The target was a pentapeptide repeat protein from Gloeothece verrucosa.

Target sequence: MTYADLEYADLRGVNLAGANLYSAVLRESDLDDAKLEGANLEEADLTFADLTGANLKNVNVAFAYLINAVLEGANLEGVNLEEAYR

Starting minibinder sequence: SILALRKEFMNRYLEVMALIKNGEATSERLNAILKELDDIKVKIDVVEVEVDEAEEAGEDPEEVAYQKRLVKRQRENNAIFKKEIRELIEFLNQ

All structures and effects on binding below came from prediction, not measurement, and are at best informed estimates.

In the first step, the binder with R6N was predicted to fall far short of the starting design, which remained the template (the best design so far). On helix 1, R6 had lain against target Y8 and held target E28 through a salt bridge and a backbone hydrogen bond. The variant could not be placed reliably, perhaps because asparagine lacks both the reach and the charge.

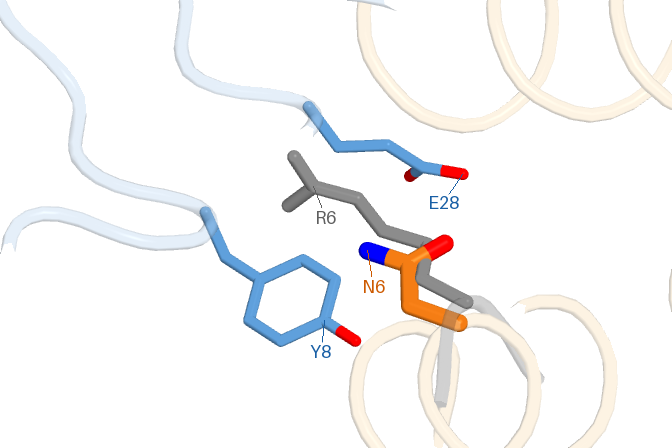
R6N near target Y8 and E28, with the old side chain in gray, the new one in orange and target residues in blue. Only one of the repeated predictions is pictured each time, with dashes for its possible hydrogen bonds; the text counts only contacts that most of the models share.

The R69I variant was modelled as binding far more weakly and was dropped. From helix 3, R69 had formed salt bridges with target D30, D32 and D50. Isoleucine offers this acidic cluster no countercharge, a likely reason that no dependable complex emerged.

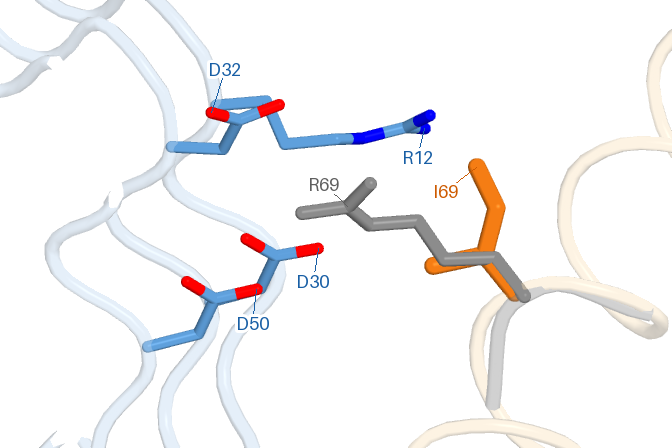
R69I near target D30, D32 and D50.

The predicted affinity of the Y66F/N77D variant came out far behind the template. On helix 3, Y66 had rested on target D10 and R12, and N77 on target F48. The binding mode became uncertain, and either the missing hydroxyl or the new carboxylate facing an acidic target could have been responsible.

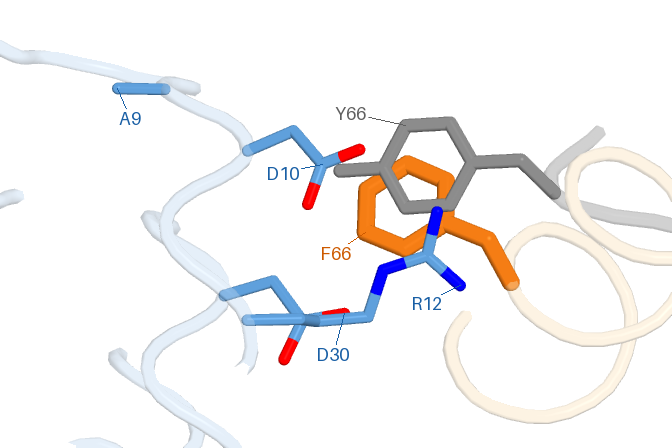
Y66F near target D10, R12 and D30.

With L3Y, K7R and N77A, computed binding was much weaker, and the template was kept. L3 and K7 of helix 1 had both leaned on target Y8. Larger side chains may have crowded that ring, while alanine would cover less of target F48, but no trustworthy structure was available to check either idea.

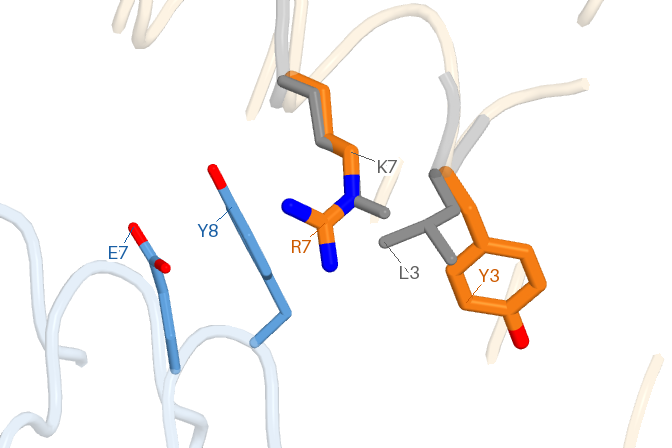
K7R and L3Y near target E7 and Y8.

The binder with F9Y, R73V and N77P was expected to underperform the template by a wide margin, and its position on the target was unresolved. F9 (helix 1) and N77 had both contacted target F48, and R73 (helix 3) had paired with target D50. Valine removed that charge pair and proline tends to break helices, so the added hydroxyl at position 9 could not be judged separately.

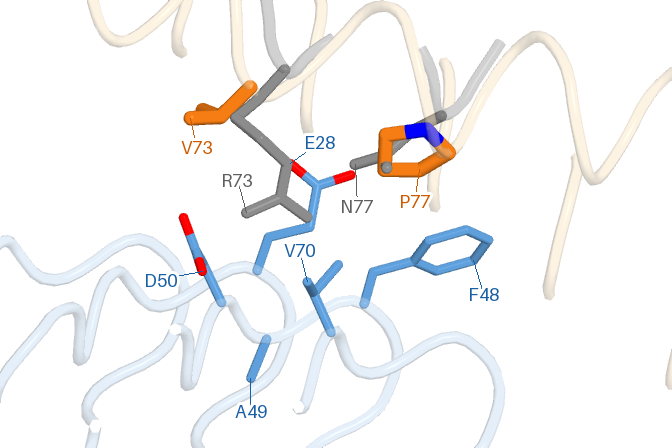
R73V and N77P near target F48, D50 and V70.

The Y66R variant was predicted to bind far more weakly and was set aside. Arginine might have paired with target D10, but no reliable arrangement was found. Losing the tyrosine ring and bringing a positive charge close to target R12 were both plausible causes.

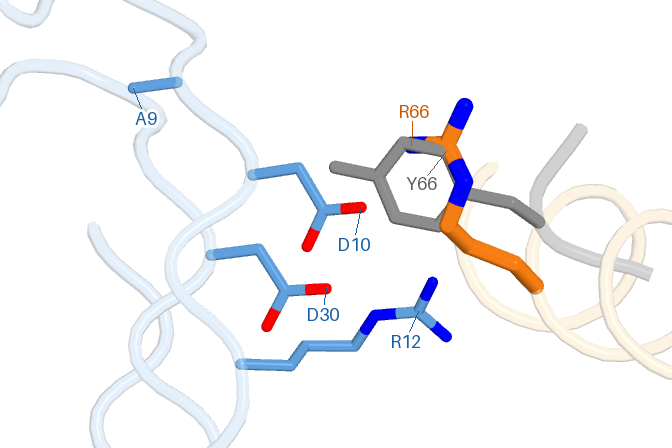
Y66R near target D10, R12 and D30.

The computed affinity of the R6D/F9Y/R69I variant fell far below the template's, with no credible docking. It removed the salt bridges of R6 and R69 and set an acid near target E28. Since R69I alone had been enough for a large predicted loss, the step revealed little about the other mutations.

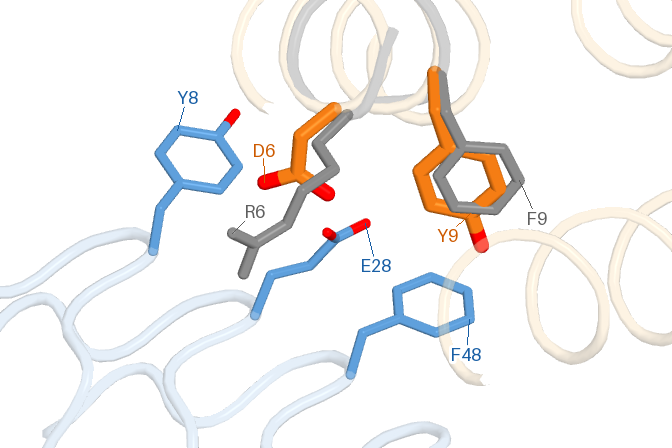
R6D and F9Y near target Y8, E28 and F48.

With M10H, R69N and R73F, modelled binding was far weaker and the interface ill-defined, so the template stood. M10 of helix 1 had lain across target R27 and E28. Its replacement may have mattered, as may the loss of both arginines that had faced target D50.

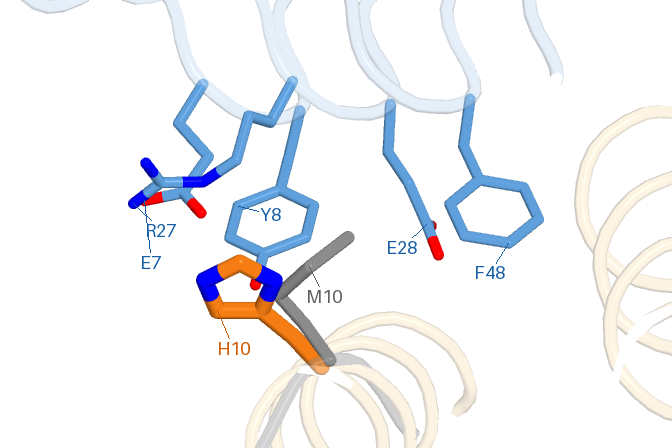
M10H near target R27 and E28.

The binder with Y13F and E84Q was predicted to outbind the template by a large margin and replaced it. On helix 1, F13 sat against target T47 and F48 as Y13 had, and on helix 3, Q84 kept the hydrogen bond of E84 to target N68. The unchanged contacts did not explain the gain. Dropping a hydroxyl may have suited the nonpolar patch, and dropping a negative charge may have eased repulsion, but neither mutation was tested alone.

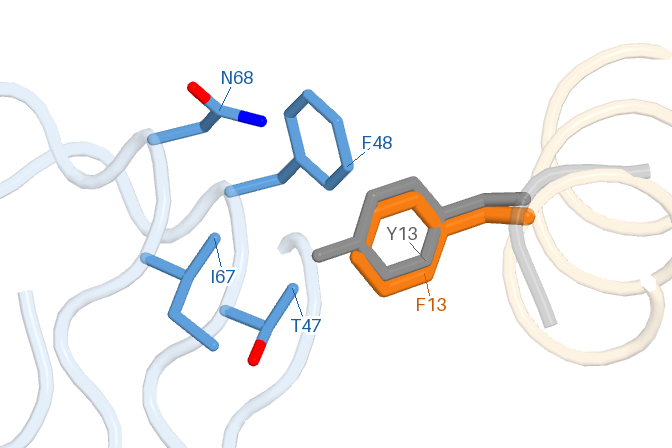
Y13F near target T47, F48, I67 and N68.

The D39E/R69K/E90D variant was modelled as binding more strongly and became the template. K69 retained the salt bridges to target D30, D32 and D50, though not the arginine's packing against D32. Positions 39 (helix 2) and 90 (helix 3) had no lasting contact with the target before or after. The source of the gain was unclear, but lysine evidently could serve the acidic cluster.

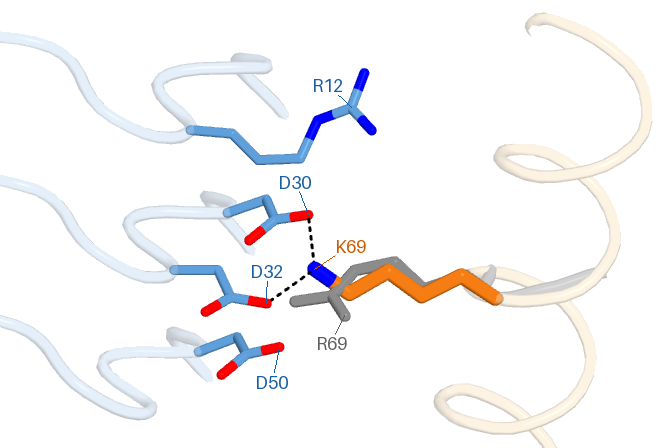
R69K near target D30, D32 and D50.

The expected affinity of the F9Y/F13W variant came out far behind, and it was discarded. In the template, F9 touched target F48, while F13 lay on T47, F48 and I67. The variant had no well-defined placement, possibly because larger, more polar rings fitted this patch poorly.

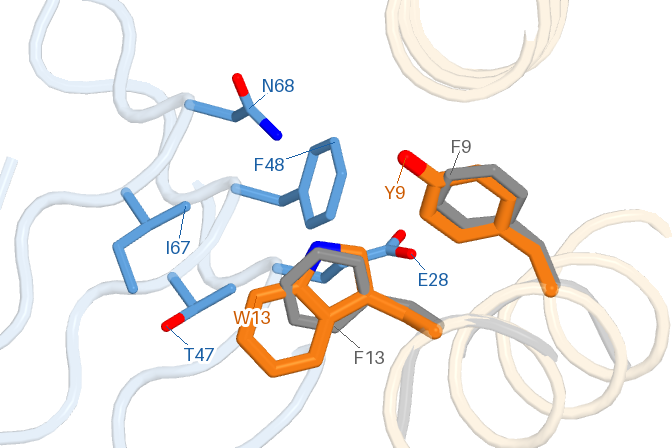
F13W and F9Y near target T47, F48 and I67.

With Y66W and I80L, predicted binding was weaker than for the template, which was retained. W66 lay against target D10, R12 and D30 but lacked the hydrogen bond that Y66 made to D30 in the template. L80, on helix 3, packed against target N68, which I80 had only grazed. The added packing may not have repaid the lost bond, although the mutations were not separated.

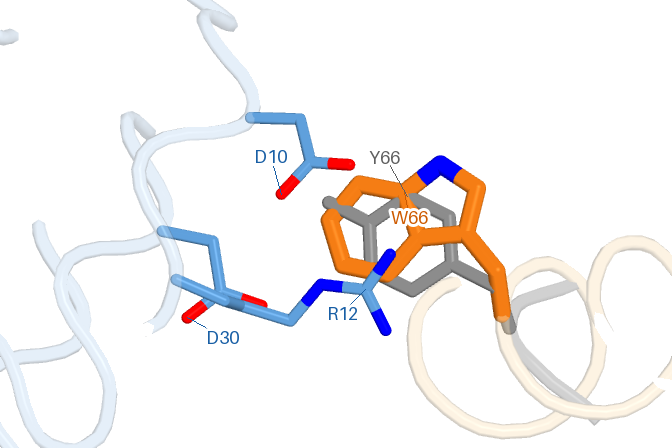
Y66W near target D10, R12 and D30.

The binder with F13H, Y66S and K69R was computed to underperform the template badly and could not be positioned with confidence. Arginine at 69 had paired with the target aspartates in earlier designs. Suspicion therefore fell more on the polar histidine facing target F48, and on serine, which is too small to cover target D10 and R12 as tyrosine had.

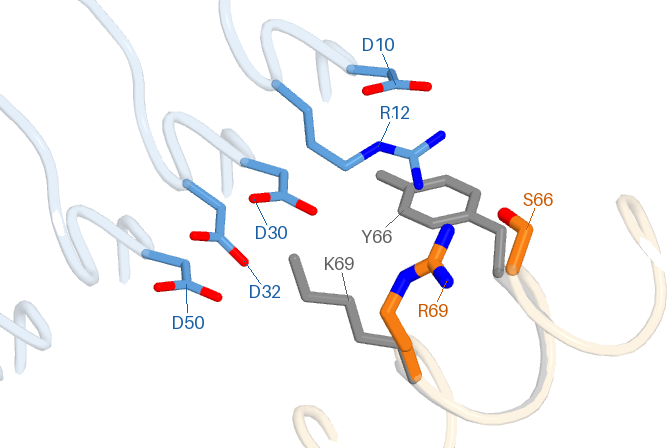
K69R and Y66S near target D10, R12, D30, D32 and D50.

The F13Y/Q74E variant was predicted to bind far more weakly, without a dependable complex, and was dropped. It restored the hydroxyl by target T47, F48 and I67, and placed an acid on helix 3 where Q74 had brushed target E28. Tyrosine had been accommodated in the starting design, so repulsion from E28 may have contributed.

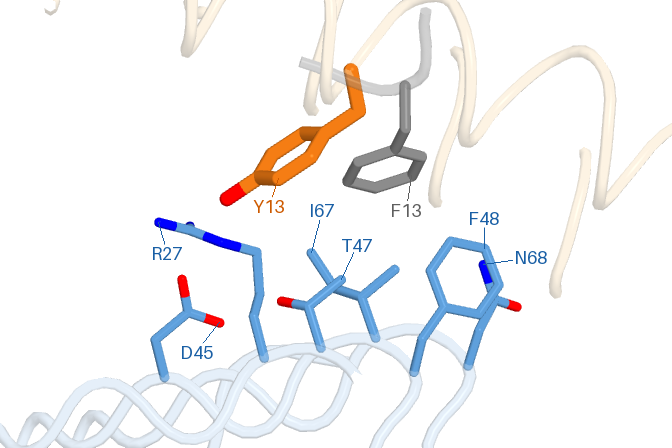
F13Y near target T47, F48 and I67.

The modelled affinity of the Q74S variant came out ahead, and it became the template. Serine gave up the glutamine's marginal contact with target E28 and made no steady one of its own. The contacts did not account for the gain, though a smaller side chain may have left E28 more room.

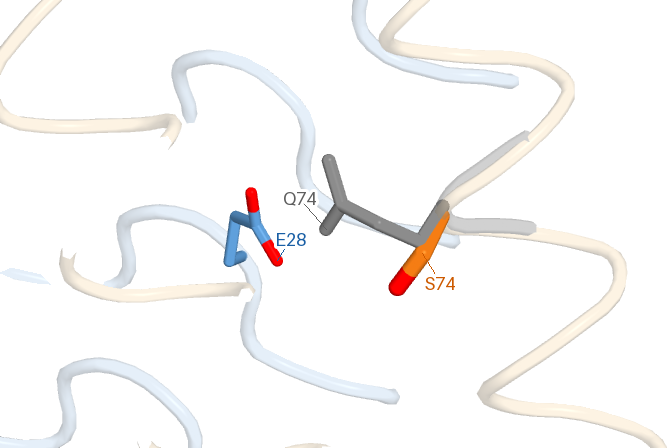
Q74S near target E28.

With F9L and F13K, computed binding was far weaker, and the template was unchanged. Both phenylalanines had pressed on target F48, with F13 also reaching T47. Removing both rings and putting a charge on this largely nonpolar surface probably explained why the variant found no reliable position.

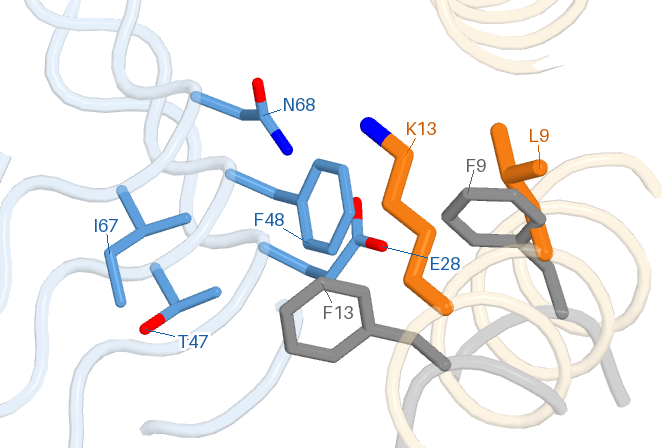
F13K and F9L near target T47 and F48.

The binder with M10Y and Q84L was predicted to fall well below the template, a large loss that left its placement uncertain, and it was not kept. A rigid ring may have fitted target R27 and E28 less well than flexible methionine, and leucine could not preserve the hydrogen bond to target N68. Either change could have been at fault.

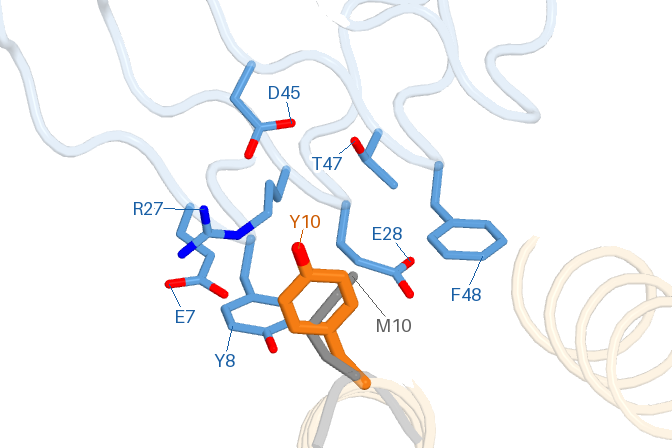
M10Y near target R27 and E28.

The best design overall carried Y13F, D39E, R69K, Q74S, E84Q and E90D. It was predicted to bind far better than the starting design, through a confidently modelled interface.

Final sequence: SILALRKEFMNRFLEVMALIKNGEATSERLNAILKELDEIKVKIDVVEVEVDEAEEAGEDPEEVAYQKKLVKRSRENNAIFKKQIRELIDFLNQ

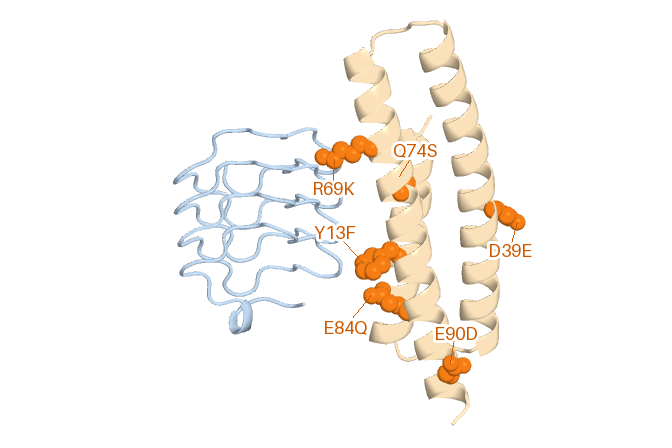
The final complex, with the target in pale blue, the binder in pale orange and side chains that differ from the start as orange spheres.

The predictions favored a binder that met the target's loops with helices 1 and 3 and answered its acids with long, basic side chains. These were R6 for target E28 and a positive residue at 69 (lysine in the best design) for target D30, D32 and D50. They also favored Y66, with its ring on target D10 and R12 and its hydroxyl available to D30. Single mutations supported all three positions, as did Q74S for a small, neutral residue near target E28.

Support for the rest came only from combined mutations. The best design covered target F48 with F9, F13 and N77, target Y8 with L3, R6 and K7, and target R27 and E28 with the flexible M10, while the neutral Q84 hydrogen-bonded to target N68. R73 ended up against target V70 without its original salt bridge to D50, so the need for its charge remained uncertain. The predictions argued against losing the positive charge at 6 or 69 or replacing Y66. More tentatively, they disfavored acids at 74 or 77, proline within helix 3, and bulkier or more polar replacements for the phenylalanines facing target F48.